Student: What surface of SixA, a bacterial phosphohistidine phosphatase, does this 70-residue minibinder cover?

Target: MRHAKSSWDDPRLDDFDRPLAPRGRRAAPLMGREIARRGWLPEQVMVSAARRAWQTWRLVASVLEQEETAAKPEEALYMASPETLVEALRRSGGHAQSILLVGHNPGLETFAGRLCGAGSDEDAKEALLDKFPTAAVARFEIEAGWAELDFGAGRLTHFLRPKDFS

Starting binder: QRYYLDLSFLDELFGDDYIILSSRYSPKRNTLSALVEFKGEWYWGVAALQKDSDGNEYITFEVENLDEDD

Predicted starting complex, target first:
């Protein structure tokens, strides 16, 4: 998941500290409801420690009734490369049956595009490669264990955007 | 410790026609950000120094159109 729309109201804030905009605060729970409807409840959450990413997760977690689920805010996920994202999943995924990753472009969109392997939904893949907007969710099925995760190992099943549900 | 970041990625994205309205360096986060005007639209650009899992440093950057709905 990409973090929701950030605020530009205070130009004195560091980028890391920028909060969600009102639009982002509406989009995050909207996308959380779509995750809930599909039964995509994460067993583990990996989230950038950037304020906008953490706030996105907190709003999604409220809708999923997972506010007490341990989430691991990670500074290393702030604007992380695709390689850093793969490596974080390899190290931290363990035996989790599902992981929600909340991160930033360009690393997130490049990671998602490169993760697409055989059997990926072609319309979802085309939409993902065109644009990965804020609050969008790319959902993959992965048969490999997390420690063996590599690019091309995912089957993209869905690409959900806030505009699809507004 | 100081690391030099610049906004030269904006030249690759916008050519010569953009205006930097404000910029900010964060030594704590090792980021350089700018509010940019390009052809009547506003953008937020960020250059960041990051480390990969091997500890190698790299520079990444993102630009977001502030006037466009996502």
């Amino acid at each position: 998941m990409r973090h929701a729309k950030s605020s530009w109201d205070d130009p004195r804030l560091d980028d890391f500290d920028r909060p969600l905009a009102p639009r982002g605060r509406r989009a995050a729970p909207l996308m959380g409801r779509e995750i809930a409807r599909r039964g995509w409840l994460p067993e583990q959450v990996m989230v950038s420690a950037a304020r906008r990413a953490w706030q996105t997760w907190r709003l999604v977690a409220s809708v999923l009734e997972q506010e007490e689920t341990a989430a691991k805010p990670e500074e290393a996920l702030y604007m992380a490369s695709p390689e850093t994202l793969v490596e974080a999943l390899r190290r931290s995924g363990g035996h989790a049956q599902s992981i929600l990753l909340v991160g930033h472009n360009p690393g997130l969109e490049t990671f998602a595009g490169r993760l697409c392997g055989a059997g990926s939904d072609e319309d979802a893949k085309e939409a993902l490669l065109d644009k990965f907007p804020t609050a969008a969710v790319a959902r993959f099925e992965i048969e490999a264990g997390w420690a063996e995760l590599d690019f091309g190992a995912g089957r993209l099943t869905h690409f959900l955007r806030p505009k699809d549900f507004s | 410790q100081r690391y030099y970041l610049d906004l030269s990625f904006l030249d690759e994205l916008f050519g010569d026609d953009y205006i930097i309205l404000s910029s900010r360096y964060s030594p704590k986060r090792n980021t350089l950000s700018a509010l940019v005007e390009f052809k009547g639209e506003w953008y937020w650009g960020v250059a960041a120094l990051q480390k990969d899992s091997d500890g190698n440093e790299y520079i990444t950057f993102e630009v977001e159109n502030l006037d466009e709905d996502d």

Tutor: Mostly loops, where the binder's strands meet the target's Trp8 and Met79 amid charged residues such as Arg2, Lys5 and Asp14. Every structure and binding effect here is a computed prediction, not a measurement. Each design makes replacements in the incumbent, the best binder so far, and is compared with it.

Student: Summarise what Asp69Glu does to binding.

Tutor: Predicted binding is unaltered, so the incumbent stays. Either acid at this loop position forms a salt bridge with the target's Arg23, so the extra length seems unimportant.

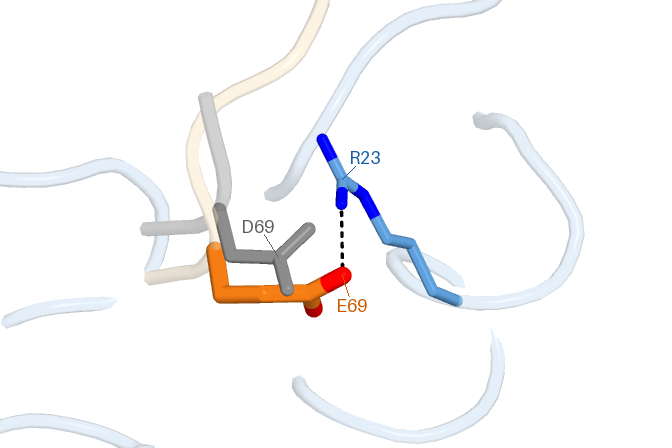
Asp69Glu beside target Arg23, with the old side chain gray, the new one orange and target residues blue. Here and below, any dashes link polar atoms that lie close in one sampled model; the discussion ignores those that don't recur across predictions.

Student: What happens if we introduce Ser53Glu?

Tutor: Modelled binding stays put, as does the incumbent. This loop trades contact with the target's Glu87 for a salt bridge to its Arg91. The binder's Thr31 and Tyr58 lose their contacts, which may offset the gain.

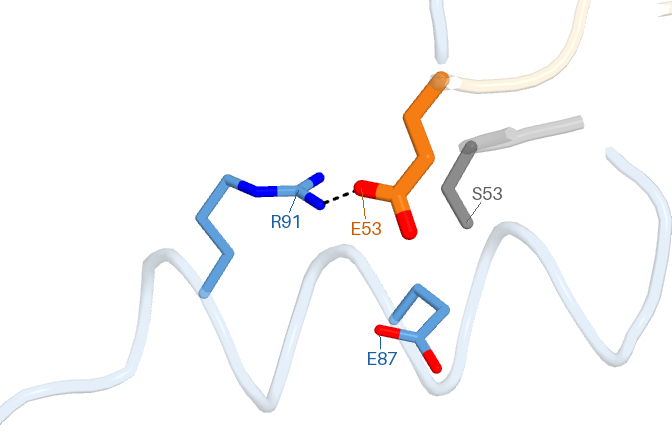
Ser53Glu with target Glu87 and Arg91.

Student: True or false: with Ala48Met and Tyr58Glu, the binder holds less well.

Tutor: False; it is predicted to bind about as well, and neither is kept. On the third strand, Met48 reaches the target's Tyr78 as well as its Met79. On the fourth, Glu58 loses tyrosine's hydrogen bond to the target's Ser81 backbone. The effects may cancel.

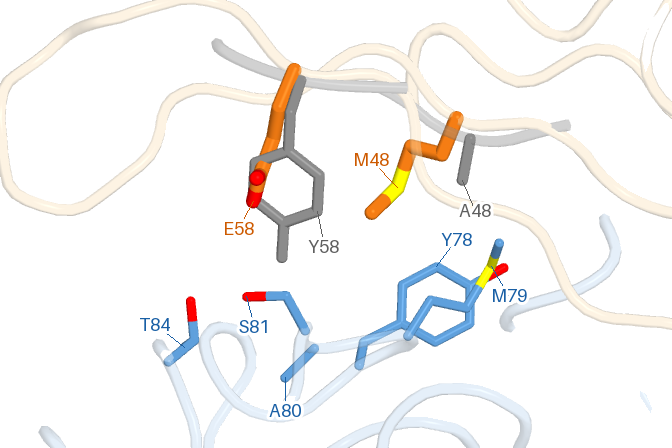
Ala48Met and Tyr58Glu with target Tyr78, Met79 and Ser81.

Student: Is binding diminished with Glu68Lys?

Tutor: No, it is predicted to be undiminished, and the incumbent remains. Reversing this tail charge removes a salt bridge to the target's Lys131, while the residue's backbone now hydrogen-bonds to the target's Lys5. That bridge looks dispensable.

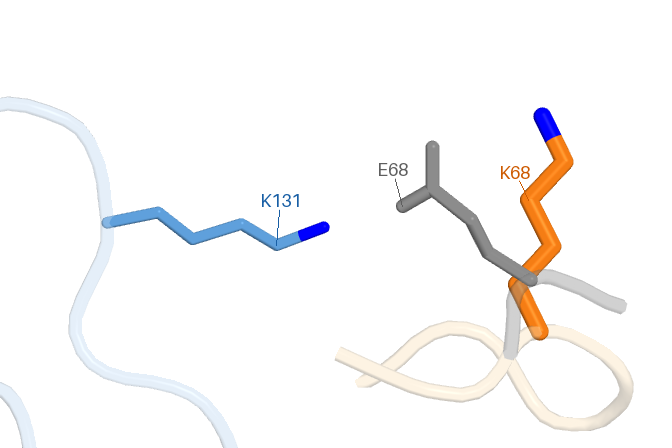
Glu68Lys near target Lys131.

Student: Does Glu57Lys weaken the interaction?

Tutor: No, the modelled interaction tightens, making this the incumbent. Neither side chain at this fourth-strand position steadily touches the target, so the effect is presumably indirect. Elsewhere, the binder's Arg24 and Glu64 gain hydrogen bonds to the target's backbone, and its Leu35 meets the target's Trp8.

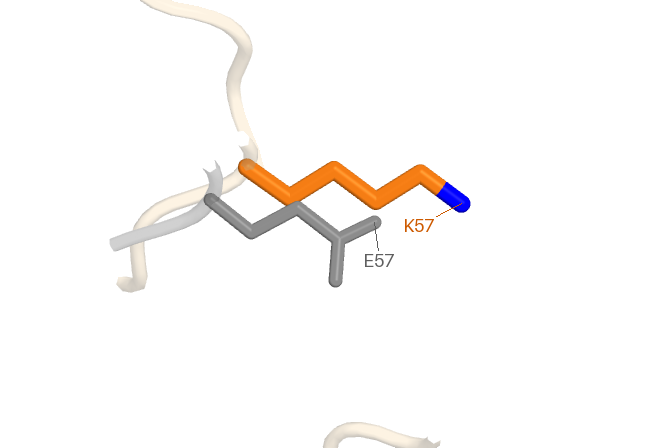
Glu57Lys, with no target residue close enough to draw.

Student: Does Phe61Leu strengthen the hold?

Tutor: No, predicted binding gets weaker, so it is dropped. The fourth-strand phenylalanine rests against the target's Pro106; with leucine, the binder cannot be placed reliably. That small contact alone does not explain the loss.

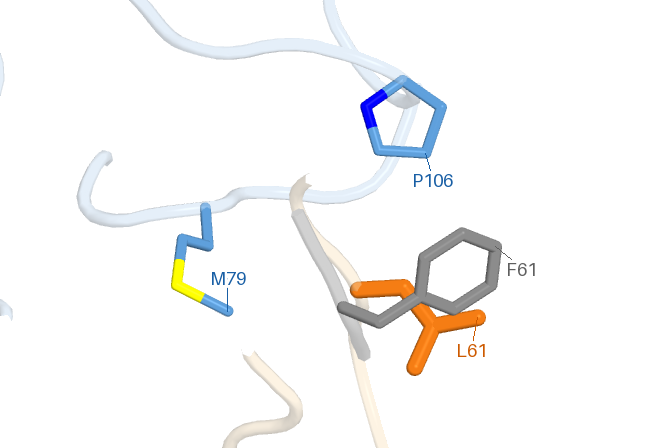
Phe61Leu with target Met79 and Pro106.

Student: What is the consequence of Asp70Asn?

Tutor: Reduced binding is predicted, and we keep aspartate. This last residue hydrogen-bonds to the target's Thr134 and lies against its Pro162. Asparagine is similar in shape, yet leaves the binder's placement uncertain, suggesting that charge matters in this lysine-rich region.

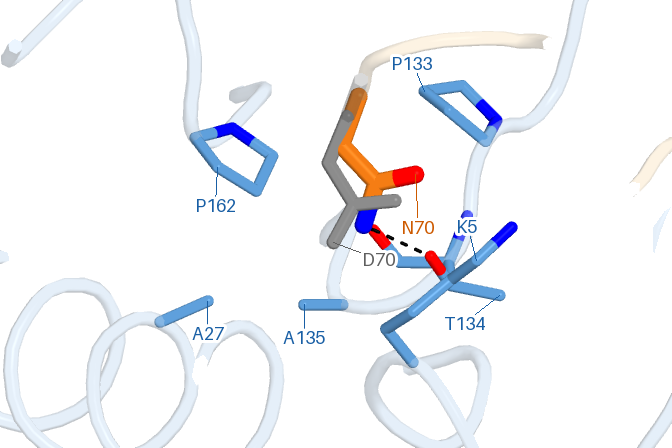
Asp70Asn with target Lys5, Pro133, Thr134 and Pro162.

Student: Suppose we introduce Trp44Val. What happens?

Tutor: Predicted binding increases greatly, giving a new incumbent. The third-strand tryptophan hydrogen-bonds to the target's Asp15 and contacts its Arg18. Valine gives up that bond but nestles against both Arg18 and Trp8 of the target, and the binder's Ser22 also reaches Trp8. A compact, strand-favoring side chain probably lets the surfaces fit better.

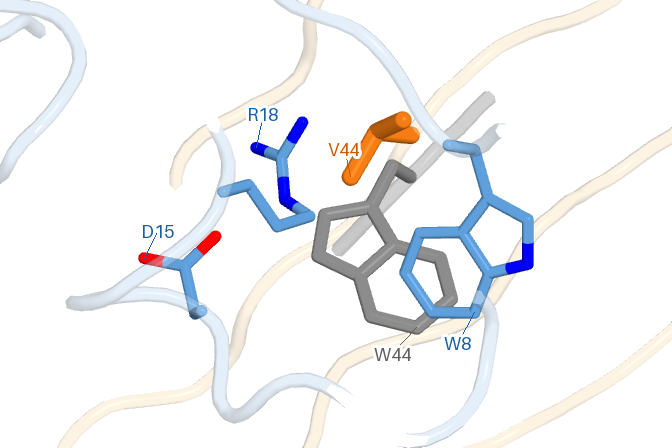
Trp44Val with target Trp8, Asp15 and Arg18.

Student: True or false: Arg29Ala with Glu62Phe binds less well than the incumbent.

Tutor: True, far less well by prediction, and both are discarded. The binder's loop residue Arg29 pairs with the target's Glu75, while its fourth-strand Glu62 bridges the target's Arg2 and Arg52. Neither replacement can pair charges, and no dependable arrangement emerges. We cannot divide the blame.

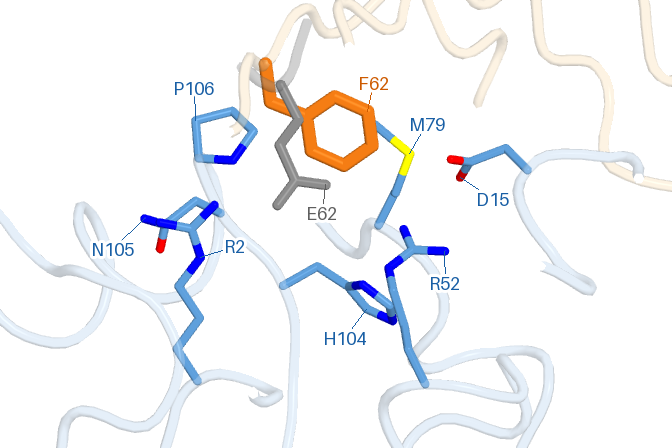
Glu62Phe, laid onto the earlier design's pose, with target Arg2, Arg52 and Asn105.

Student: Does Ser22Glu diminish binding?

Tutor: No, computed binding is about the same, and serine stays. On the first strand, glutamate keeps serine's contact with the target's Trp8, adds a hydrogen bond to it and reaches the target's Pro11. Extra contacts need not bring extra grip.

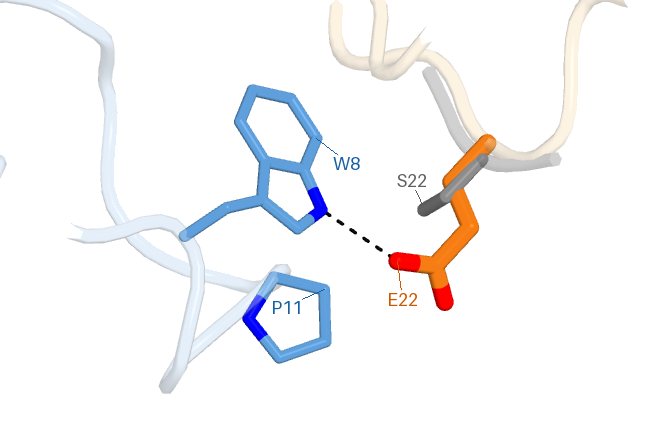
Ser22Glu with target Trp8 and Pro11.

Student: Is the interaction weakened by Glu64Arg?

Tutor: Yes, severely in the prediction, so glutamate stays. From the fourth strand, it hydrogen-bonds to the side chain and backbone of the target's Ser6. With arginine there is no trustworthy docking, plausibly because a long positive side chain suits this basic patch poorly.

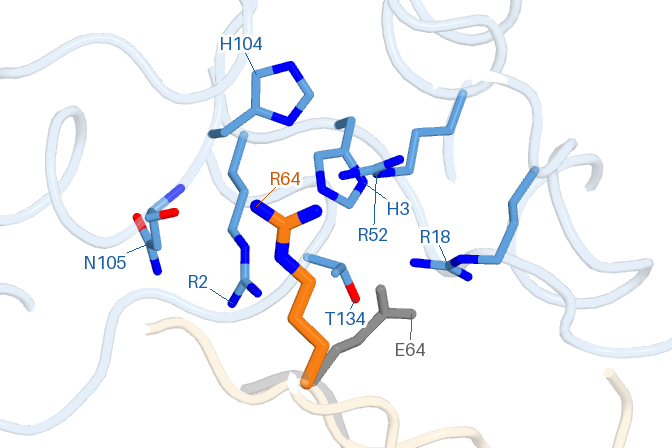
Glu64Arg, laid onto the earlier design's pose, with target Arg2, Arg18, Arg52 and Thr134.

Student: Does Tyr58Ala strengthen binding?

Tutor: No, modelled binding weakens, and tyrosine is retained. Alanine loses both the packing and the hydrogen bond to the target's Ser81. Earlier designs lose that bond without predicted harm, including the one with glutamate here, so side-chain bulk may matter more.

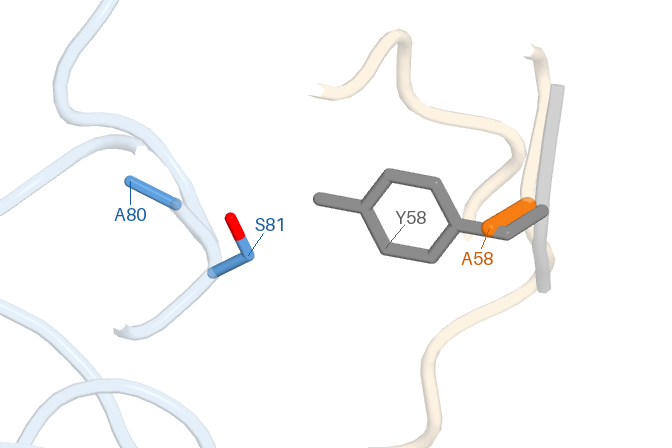
Tyr58Ala with target Ala80 and Ser81.

Student: Sum up the effect of Ala34Leu.

Tutor: Sharply reduced binding is predicted, so alanine remains. Either residue on this second strand only grazes the target's Trp8, while the binder's Gln50 and Tyr58 lose hydrogen bonds to the target's backbone. Leucine may disturb the binder's own packing, though the contacts cannot establish that.

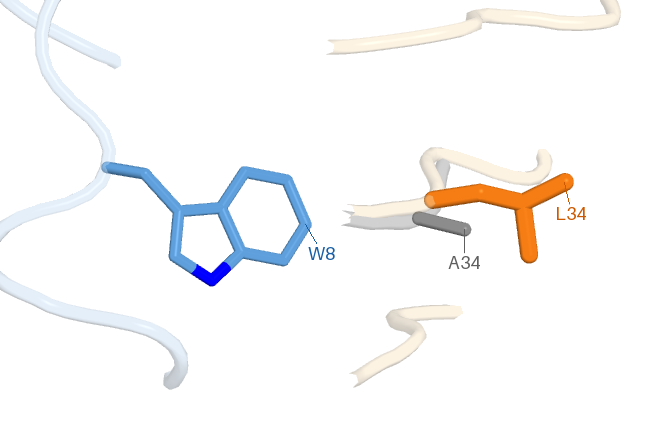
Ala34Leu near target Trp8.

Student: What happens with Arg29Ile?

Tutor: Predicted binding decreases, and arginine stays. Isoleucine preserves contact with the target's Phe16 but loses the salt bridge to its Glu75. With this position changed alone, the charge pair looks valuable.

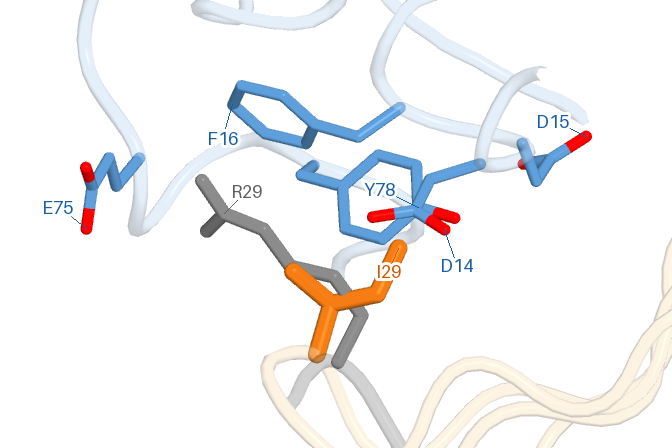
Arg29Ile with target Phe16, Glu75 and Tyr78.

Student: True or false: Asp70Leu binds less well.

Tutor: True in the prediction, so it is set aside. In this incumbent, aspartate pairs with the target's Lys5 and hydrogen-bonds to its Thr134. Leucine loses both and touches only the target's Lys163. Like asparagine, it points to a preference for acid here.

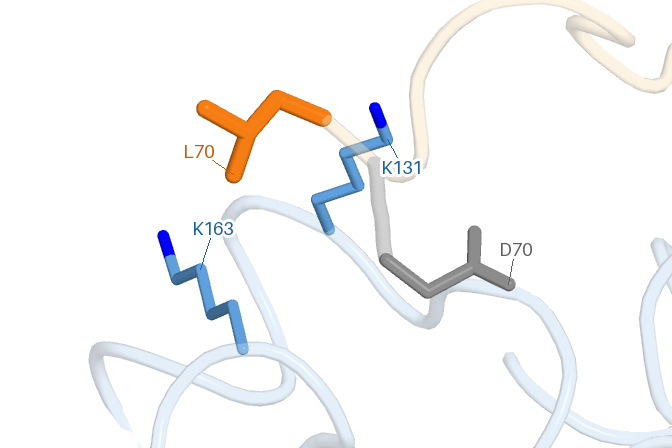
Asp70Leu, with the old binder laid onto the new pose, near target Lys131 and Lys163.

Student: Is binding diminished by Ile19Thr with Phe61Lys?

Tutor: No, predicted binding is enhanced, and both enter the incumbent. Position 19, on the first strand, has no steady target contact either way, and position 61 only brushes the target's Pro106 before and after. The binder's Gln50 gains a hydrogen bond to the target's Met79 backbone, and its Thr60 meets Pro106. Neither replacement can take sole credit, but position 61 evidently need not be aromatic.

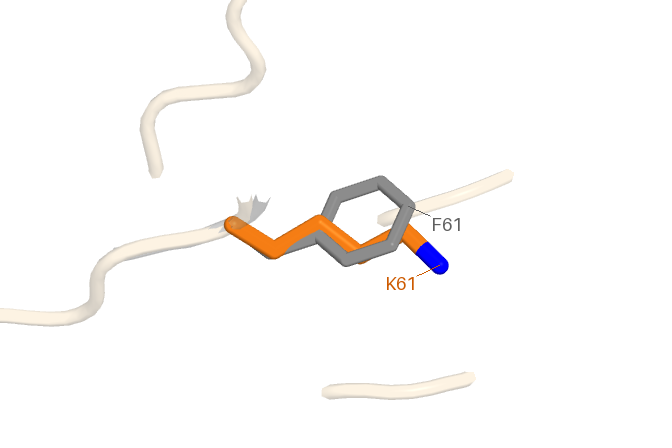
Phe61Lys, with no target residue close enough to draw.

Student: Does Leu66Lys weaken the interaction?

Tutor: Yes, it is predicted to weaken it greatly, so leucine stays. This loop residue lightly touches the target's Lys5, Ser6, Trp8 and Arg23. With lysine the binder's position becomes uncertain, perhaps through repulsion from those positive neighbors.

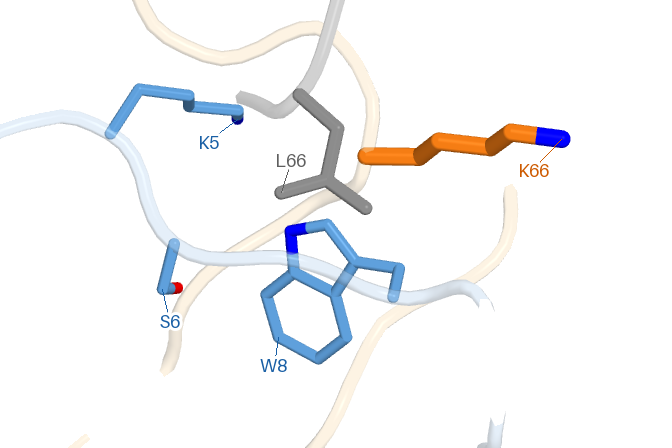
Leu66Lys with target Lys5, Ser6 and Trp8.

Student: Do Arg29Gln and Glu64Gln together strengthen the hold?

Tutor: No, computed binding gets far weaker, and neither is kept. Gln29 still touches the target's Phe16 but cannot form the salt bridge to its Glu75. Gln64 retains the hydrogen bonds to the target's Ser6, without the charge. Lost charge pairing is a plausible cause, though the effects cannot be separated.

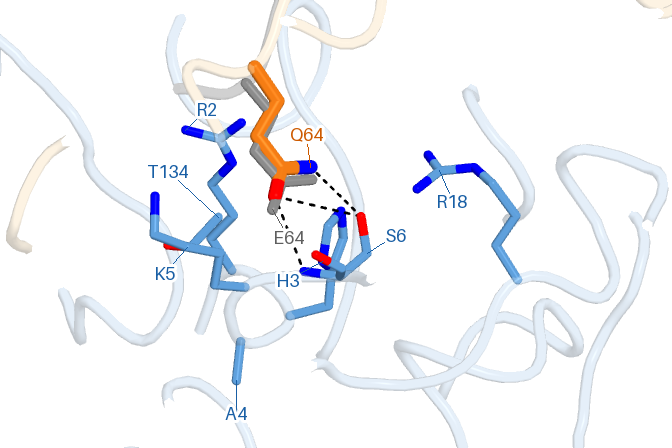
Glu64Gln with target Arg2, Ser6, Arg18 and Thr134.

Student: Which design is best overall?

Tutor: The one carrying Ile19Thr, Trp44Val, Glu57Lys and Phe61Lys. It is predicted to bind far better than the start, with a confidently modelled interface.

Final binder: QRYYLDLSFLDELFGDDYTILSSRYSPKRNTLSALVEFKGEWYVGVAALQKDSDGNKYITKEVENLDEDD

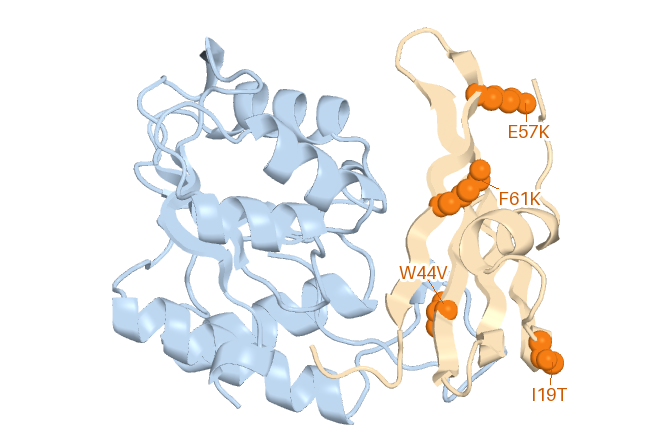
The final complex, with the target pale blue, the binder pale orange and side chains that differ from the start as orange spheres.

Student: So what does this target want from a binder?

Tutor: The predictions favor compact nonpolar side chains in the middle: binder Val44 against the target's Trp8 and Arg18, with Val46 and Ala48 over its Met79. Around them, they favor complementary charges. Binder Arg29 pairs with the target's Glu75, and Arg24 with its Asp14, while the binder's acidic Glu62, Glu64 and Asp70 face the basic region around the target's Arg2, Lys5 and Arg52. Glu62 is never changed alone and Arg24 never changed at all, so their roles rest mainly on contacts.

Binder positions 22, 53, 68 and 69 tolerate the replacements tried, and Lys57 shows that a residue outside the interface can help. The predictions argue against tryptophan at 44, leucine at 34 or 61, alanine at 58, positive charge at 64 or 66, and removing the charge at 29 or 70.